# Reading side-chain swaps in a minibinder against phosphinothricin N-acetyltransferase

The starting design is a helical minibinder of 69 residues, modelled with its first, second and fourth helices against the target, phosphinothricin N-acetyltransferase. Every complex described here is computed, and every binding outcome is a prediction drawn from those models, not a measurement.

Target sequence: MSPERRPVEIRPATAADMAAVCDIVNHYIETSTVNFRTEPQTPQEWIDDLERLQDRYPWLVAEVEGVVAGIAYAGPWKARNAYDWTVESTVYVSHRHQRLGLGSTLYTHLLKSMEAQGFKSVVAVIGLPNDPSVRLHEALGYTARGTLRAAGYKHGGWHDVGFWQRDFELPAPPRPVRPVTQI

Starting binder sequence: MSEELEDILIDQYWYIKDFGPNPGDAEKFLEWVNENEGLSDEEFKEKLTEFLKENFSKNMADILEIMLE

Predicted starting complex, target first:
């Protein structure tokens, strides 16, 4: 085994990546119940979200041999100021690159950034069943926090949604969260 | 070993290199892999799982083990 070159490059997302990201996520929107959207998104919707969030929250893509093969990103949990230290995390990996090392690497980089920024808590919202995603989140230190039964209707059936949470050690009172651009 | 397994092992190597708890953990992993290259893929994976549990925290071993799936 000769590991002379990294197989996967992790870097900040750019607007140019969003068409590929959109294709990755639309595959899951169309073919599964792991994403509760029922209609495909547009690349412009992804660009708009990126531009609104990227200065504060990490948005990372994985490249495999120059091809965007995955995204992990964070955003606010809730609008009220008391929630400022709680963040929601999301990861998608292209169905064409389903080596689970990609998701682990992406999410670990995301978690390291959010910890350095001074967030207290990261929440993942998982459409169920999704055993691969649950196993990945739990291996990364997330803990199950509850399930809402029949929370969404898609593809002719009711589906549960579950919540997983990872905590970071943070003093009280906390300092303001640092924007991702300052870490 | 198969090309698919070698790709997984390269992913594991770089994960350990980037996130491993001690300097040199990735090189120890590589040495172990090279010493065991002669095993069948199935026997290799079984011994690899044991190695990971013995040498890493539960969380990190779990992350590395998921890559074999």
């Amino acid at each position: 085994m000769s590991p002379e070159r990294r197989p996967v490059e992790i870097r900040p997302a750019t607007a140019a990546d969003m068409a590929a990201v959109c294709d990755i996520v639309n595959h899951y929107i169309e073919t599964s119940t792991v994403n509760f959207r029922t209609e495909p998104q547009t690349p412009q919707e992804w660009i708009d979200d990126l531009e609104r969030l990227q200065d504060r929250y990490p948005w990372l893509v994985a490249e495999v041999e120059g091809v965007v093969a995955g995204i992990a990103y964070a955003g606010p949990w809730k609008a009220r100021n008391a929630y400022d230290w709680t963040v929601e995390s999301t990861v998608y990996v292209s169905h064409r690159h389903q080596r689970l090392g990609l998701g682990s690497t992406l999410y670990t980089h995301l978690l390291k950034s959010m910890e350095a920024q001074g967030f207290k808590s990261v929440v993942a919202v998982i459409g169920l069943p999704n055993d691969p995603s649950v196993r990945l989140h739990e291996a990364l230190g997330y803990t199950a926090r509850g399930t809402l039964r029949a929370a969404g209707y898609k593809h002719g059936g009711w589906h549960d949604v579950g919540f997983w949470q990872r905590d970071f050690e943070l003093p009280a009172p906390p300092r303001p969260v640092r924007p991702v651009t300052q870490i | 070993m198969s090309e698919e397994l070698e790709d997984i092992l390269i992913d594991q190597y770089w994960y350990i290199k980037d996130f491993g708890p001690n300097p040199g953990d990735a090189e120890k992993f590589l040495e172990w892999v090279n010493e065991n290259e002669g095993l069948s893929d199935e026997e290799f994976k079984e011994k690899l799982t044991e190695f990971l549990k013995e040498n890493f925290s539960k969380n990190m071993a779990d992350i590395l083990e998921i890559m074999l799936e």

On binder helix 1, Leu9, Ile10, Tyr13 and Trp14 lie along the target's N-terminal stretch, Met1 to Pro7. Binder Asp7 and Asp11 form salt bridges with target Arg99, while binder Tyr15 and Phe19 rest on the target helix that carries Ser104 to Lys112. Binder helix 2 and the following loop gather around target Met1. Helix 4 meets target Leu100, Gly101, Arg135, Ala139 and Leu140, and the binder's last residue, Glu69, pairs with that same arginine.

Each candidate is built on the working design, meaning the best so far, and compared with it.

## Candidate 1: p.Ser57Glu

Does p.Ser57Glu weaken the modelled interaction between binder and target?

Prediction: No, the interaction is essentially unaffected. Binder position 57 lies in a loop, where neither serine nor glutamate keeps hold of the target, so the new charge probably has nothing to act on. The starting design remains the working design.

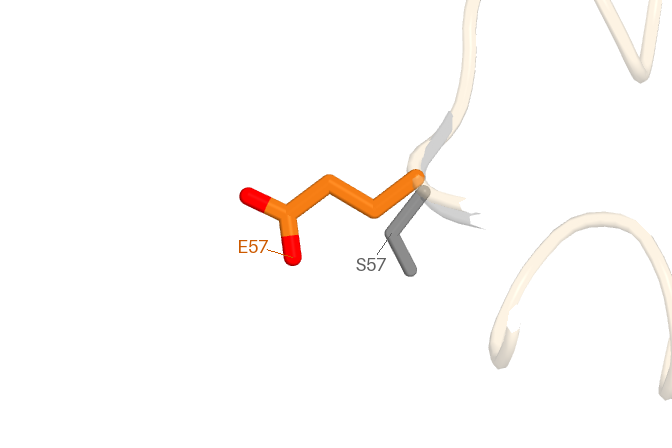
Close-up of p.Ser57Glu, with the old side chain gray and the new one orange; target residues, blue in close-ups, are too distant to appear here. Each close-up shows one of several predicted models, with close polar atoms joined by dashes; only those that persist from model to model count as bonds in the text.

## Candidate 2: p.Glu69Gln

How is predicted binding affected by p.Glu69Gln?

Prediction: It isn't, really. The salt bridge from the binder's last residue to target Arg135 becomes a hydrogen bond, suggesting that a neutral polar group of similar reach can stand in for the acid. Elsewhere, binder Ile66 picks up target Ala139, and binder Glu37 loses its hydrogen bond to target Met1. Glu69 stays.

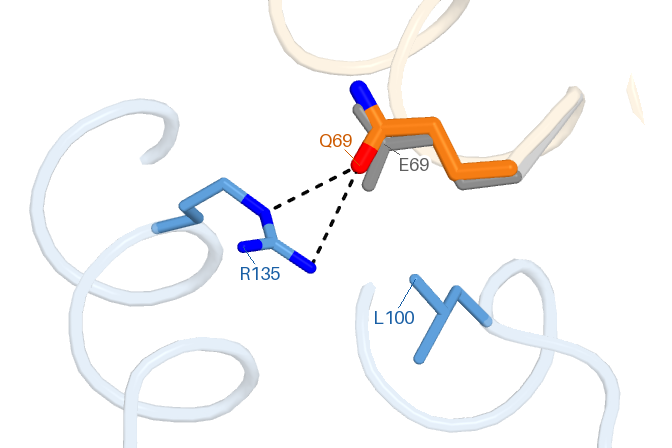
The p.Glu69Gln swap beside target Leu100 and Arg135.

## Candidate 3: p.Glu6Ala + p.Asn34Val

Is the p.Glu6Ala + p.Asn34Val variant expected to bind more strongly than the working design?

Prediction: No, more weakly. Binder Glu6, on helix 1, only grazes target Met1 and Ser2, and alanine makes no lasting contact. Binder Asn34, on helix 2, hydrogen-bonds to the backbone of target Met1, which valine's side chain cannot do.

Helix 1 also trades contacts, gaining some with target Arg6 while losing others with target Met1 and Pro7. A looser hold on the target's N-terminus is a plausible cause, though neither swap is tested alone. Both are dropped.

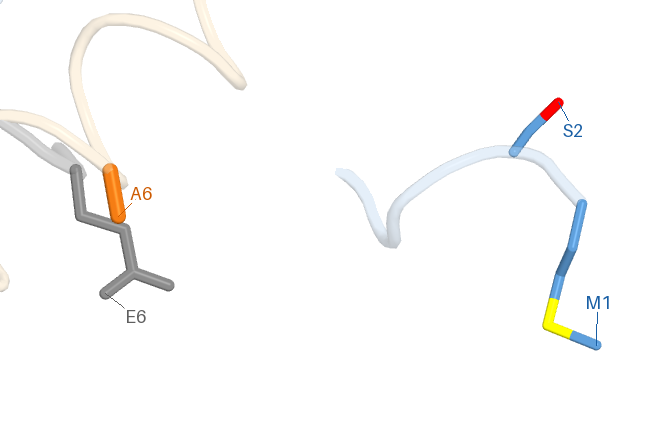
The p.Glu6Ala swap near target Met1 and Ser2.

## Candidate 4: p.Ile8Lys + p.Ile63Val

Is p.Ile8Lys + p.Ile63Val a gain-of-affinity pair in the model?

Prediction: Yes, affinity improves. Binder Ile8, on helix 1, brushes target Arg99, whereas lysine has no settled partner in this model. On binder helix 4, Val63 sits against target Ala139 and Leu140 just as isoleucine does.

These contacts do not explain the gain, and the credit cannot be assigned to either swap. Both enter the working design.

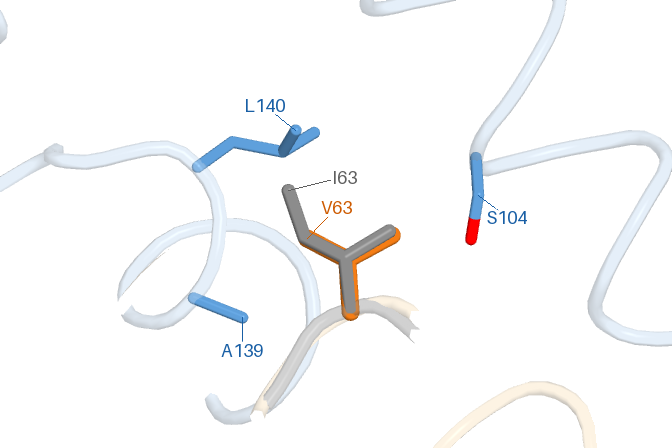
The p.Ile63Val swap with target Ser104, Ala139 and Leu140.

## Candidate 5: p.Trp32Phe

Does p.Trp32Phe weaken the computed interaction?

Prediction: No, it stays about the same. Neither aromatic ring at this position on binder helix 2 engages the target, which is probably why ring size matters little. Trp32 is retained.

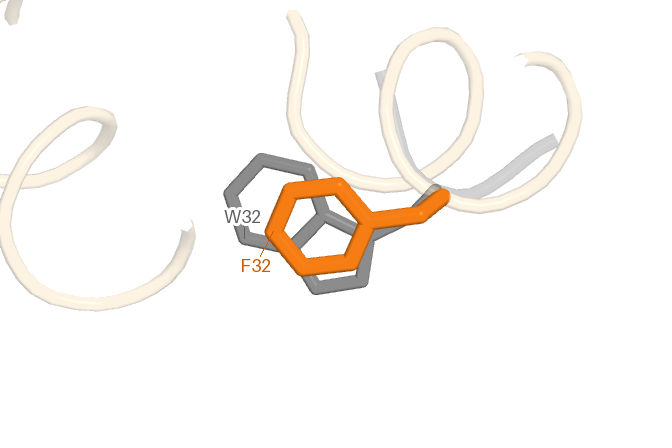
The p.Trp32Phe swap, with no target residue near enough to draw.

## Candidate 6: p.Lys53Asp

How does modelled binding respond to p.Lys53Asp?

Prediction: Hardly at all. The swap reverses a charge on binder helix 3, but neither side chain has a stable contact with the target, so no salt bridge across the interface is made or broken. The working design keeps Lys53.

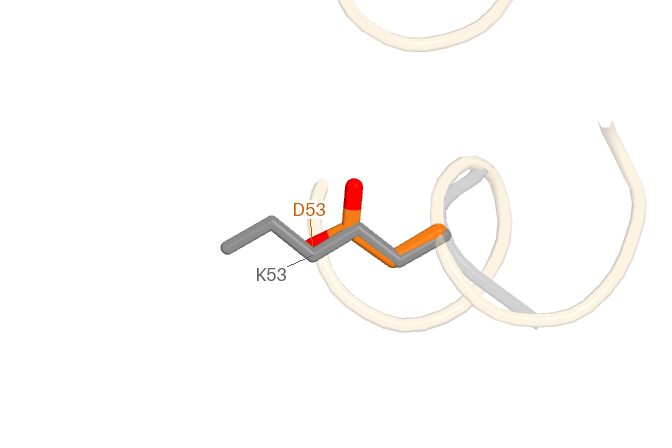
The p.Lys53Asp swap, with no target residue in drawing range.

## Candidate 7: p.Phe19Glu + p.Asn59Asp

Is the p.Phe19Glu + p.Asn59Asp variant a stronger predicted binder than the working design?

Prediction: No, far weaker. Binder Phe19, on helix 1, spreads its ring over target Thr108, His109 and Lys112. Glutamate still touches Thr108 and forms a salt bridge with Lys112, but gives up His109, and binder Tyr15 loses target Thr105. On binder helix 4, Asn59 skims target Glu138, Ala139 and Gly141, while aspartate skims only Ala139.

A salt bridge may be poor compensation for a broad aromatic surface, and an acid near target Glu138 could add its own cost. Neither swap is kept.

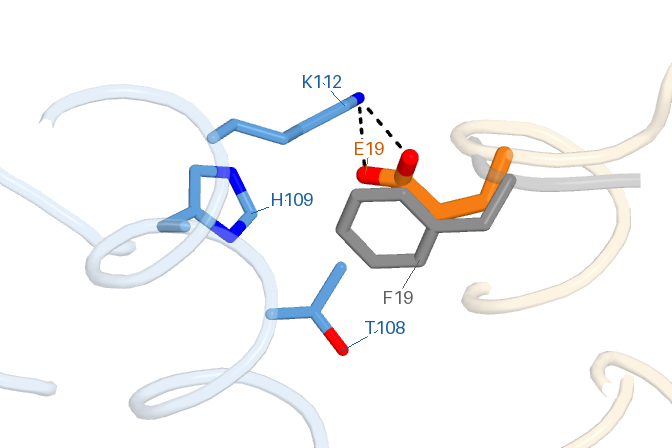
The p.Phe19Glu swap against target Thr108, His109 and Lys112.

## Candidate 8: p.Leu30Arg + p.Glu37Ala

Does p.Leu30Arg + p.Glu37Ala bring a gain in computed affinity?

Prediction: No, it reduces affinity. On binder helix 2, Arg30 preserves leucine's packing with target Met1 and Pro3 and adds a hydrogen bond to the Met1 backbone. In the following loop, Ala37 loses the bond that glutamate makes to that backbone. Binder Phe29 also takes over from Leu9 against target Met1.

The new arrangement may hold the target's N-terminus less well, though either swap could be responsible. The pair is set aside.

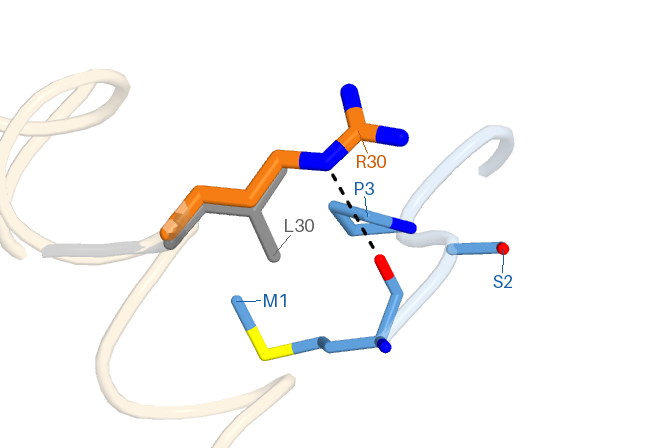
The p.Leu30Arg swap alongside target Met1, Ser2 and Pro3.

## Candidate 9: p.Asp11Gly

Does p.Asp11Gly weaken the modelled interaction with the target?

Prediction: No, the interaction tightens. Binder Asp11, on helix 1, gives up its salt bridge with target Arg99, and glycine only lightly meets target Leu100. The arginine finds other partners: binder Glu4 leans on it, and binder Asp7 recovers the packing and salt bridge seen in the starting model. Binder Ile66 loses touch with target Leu100.

Glycine usually destabilizes a helix, but here removing the side chain may let helix 1 settle better against the target loop. Gly11 joins the working design.

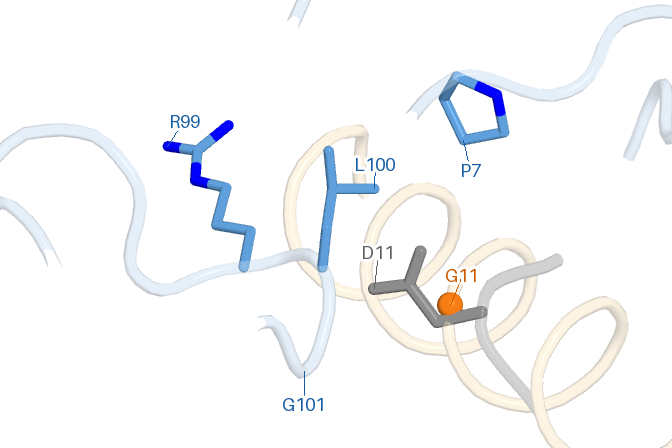
The p.Asp11Gly swap among target Pro7, Arg99, Leu100 and Gly101.

## Candidate 10: p.Glu69Pro

How is predicted binding affected by p.Glu69Pro?

Prediction: Negatively, and by a wide margin. The binder's last residue loses its salt bridge with target Arg135 and finds no replacement. Binder Ile66 also parts from that arginine, and binder Met67 from target Ser104.

Since glutamine is tolerated here, loss of charge alone is an unlikely explanation. Proline has neither a polar side chain nor a backbone NH, and it may unsettle the end of helix 4. Glu69 stays.

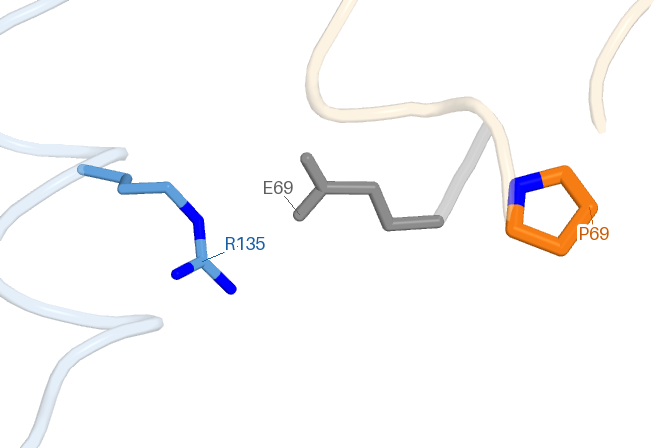
The p.Glu69Pro swap next to target Arg135.

## Candidate 11: p.Glu3Val + p.Glu4Asp

Is the p.Glu3Val + p.Glu4Asp variant modelled as a stronger binder than the working design?

Prediction: No, weaker. Near the start of binder helix 1, Glu3 has a glancing contact with target Arg99 that valine lacks. Binder Asp4 keeps glutamate's packing against that arginine and even adds a salt bridge.

The contacts do not account for the decline. Valine's low helix propensity or the loss of negative charge near the arginine might contribute. Neither swap is carried forward.

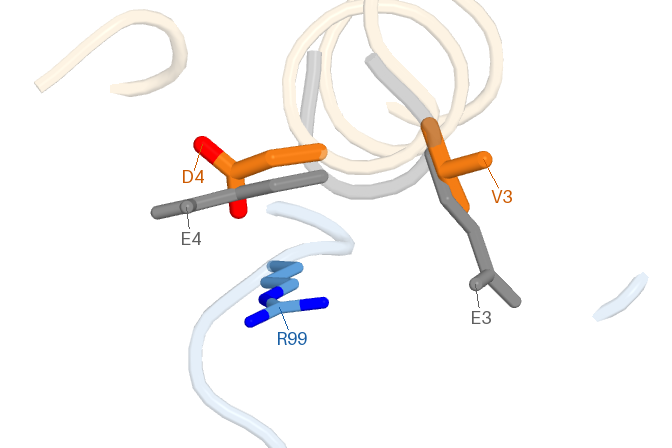
The p.Glu3Val + p.Glu4Asp swaps with target Arg99.

## Candidate 12: p.Ile66Ala + p.Glu69Ile

Is p.Ile66Ala + p.Glu69Ile expected to be a gain-of-affinity change?

Prediction: No, affinity falls. Binder Ile66, on helix 4, lies against target Arg135 and Leu136, whereas the short alanine scarcely reaches target Ala139. Binder Ile69 still touches target Arg135 but cannot form glutamate's salt bridge.

Nonpolar packing and a polar partner disappear from the same patch, and either loss could explain the result. The working design is unchanged.

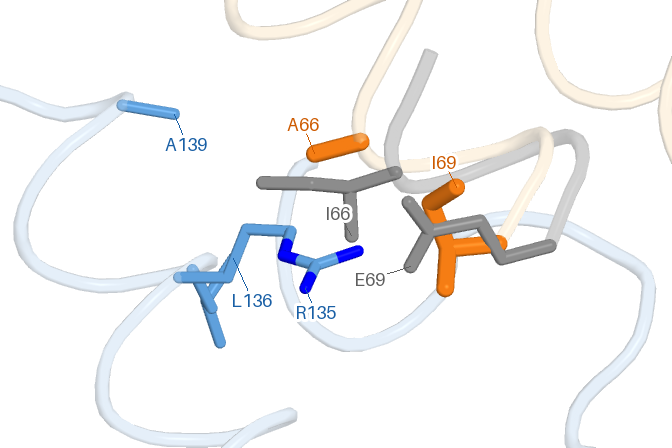
The p.Ile66Ala + p.Glu69Ile swaps by target Arg135, Leu136 and Ala139.

## Candidate 13: p.Met67Leu

Does p.Met67Leu weaken the computed interaction?

Prediction: Yes, it weakens it greatly. Binder Met67, on helix 4, reaches target Gly101 and Ser104. Leucine retains only Gly101, although binder Phe19 gains contact with target Thr105.

Both side chains are hydrophobic, so shape is the likelier issue: slender, flexible methionine may fit where shorter, branched leucine cannot. The contact change is modest for so large an effect. Met67 is retained.

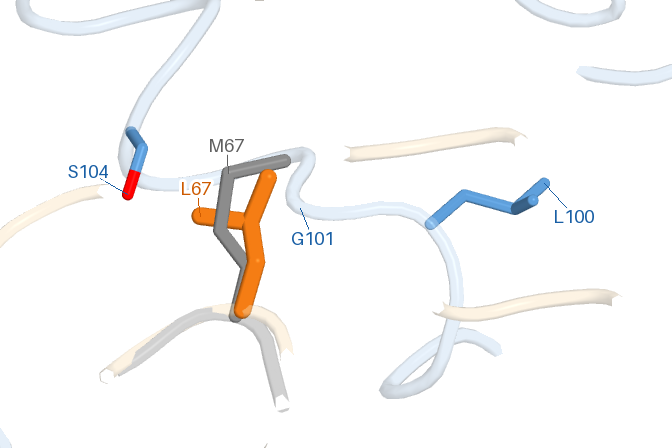
The p.Met67Leu swap facing target Leu100, Gly101 and Ser104.

## Candidate 14: p.Asn59Arg

How is modelled binding affected by p.Asn59Arg?

Prediction: Positively. Binder Asn59, on helix 4, makes only faint contact with target Ala139. Arginine brings its positive charge close to target Arg166, which would ordinarily be unfavorable, so its own contacts do not explain the improvement.

Binder Ile66 gains packing with target Ala139, and the benefit may come indirectly from how helix 4 sits. Arg59 enters the working design.

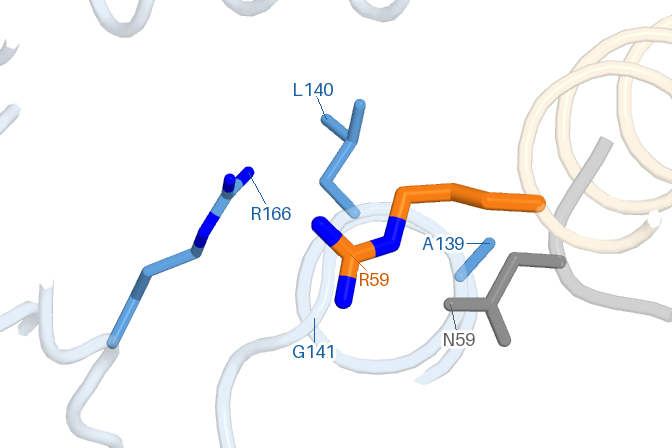
The p.Asn59Arg swap with target Ala139, Leu140, Gly141 and Arg166.

## Candidate 15: p.Tyr15Ala + p.Phe19Gln

Is the p.Tyr15Ala + p.Phe19Gln variant a stronger predicted binder than the working design?

Prediction: No, much weaker. On binder helix 1, Tyr15 covers target Ser104, Thr105 and Thr108 and hydrogen-bonds to the last of these, while alanine merely grazes Thr105. Binder Gln19 stays against target Thr108 but exchanges the ring's packing with target His109 and Lys112 for hydrogen bonds. Binder Val63 and Met67 also lose target Ala139 and Ser104, respectively.

Removing both rings probably strips away a surface that polar bonds cannot replace, though each swap's share is unknown. Both are dropped.

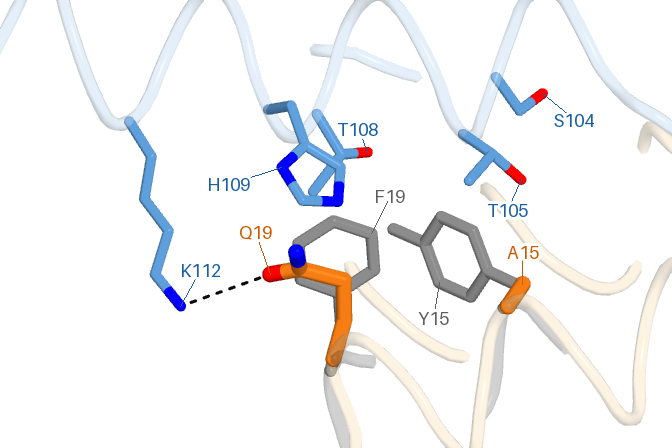
The p.Tyr15Ala + p.Phe19Gln swaps along target Ser104, Thr105, Thr108, His109 and Lys112.

## The final design

The best design overall carries p.Ile8Lys + p.Asp11Gly + p.Asn59Arg + p.Ile63Val. It is predicted to bind far better than the starting design, and its interface is modelled with confidence.

Final binder sequence: MSEELEDKLIGQYWYIKDFGPNPGDAEKFLEWVNENEGLSDEEFKEKLTEFLKENFSKRMADVLEIMLE

Some contacts differ from those in earlier models. Binder Lys8 now rests against target Arg99, with a hydrogen bond between their backbones, and binder Asp7 forms salt bridges with target Arg5, Arg6 and Arg99. Binder Glu69 no longer shows a steady contact.

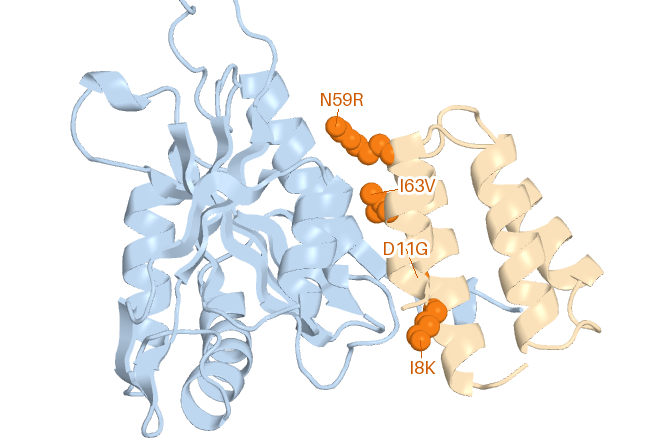
The whole final complex, with the target pale blue, the binder pale orange and the side chains that differ from the start as orange spheres.

## What this target wants from a binder

The predictions favor aromatic side chains at binder positions 15 and 19, covering the target helix around Thr108. On binder helix 4, they favor methionine at 67 against target Gly101 and Ser104, with branched nonpolar residues at 63 and 66 against target Leu136, Ala139 and Leu140. They also favor a long polar residue, glutamate or glutamine, at binder position 69 and, for unclear reasons, arginine at 59.

In the best model, binder Leu9, Ile10, Tyr13, Trp14, Leu30 and Val33 cradle the target's N-terminal stretch, while binder Asn34 and Glu37 hydrogen-bond to its backbone. Most of these positions are never varied, so their role is inferred from contacts. Near target Arg99, the favored binder arrangement is glycine at 11, with acids at 4 and 7 engaging the arginine.

The predictions argue against leucine at binder position 67 and proline at 69. Paired swaps also caution against removing the rings at 15 and 19 or the hydrogen-bonding groups at 34 and 37, and a new salt bridge is no guarantee of a predicted gain. The swaps tried away from the interface, at 32, 53 and 57, leave modelled binding about where it is.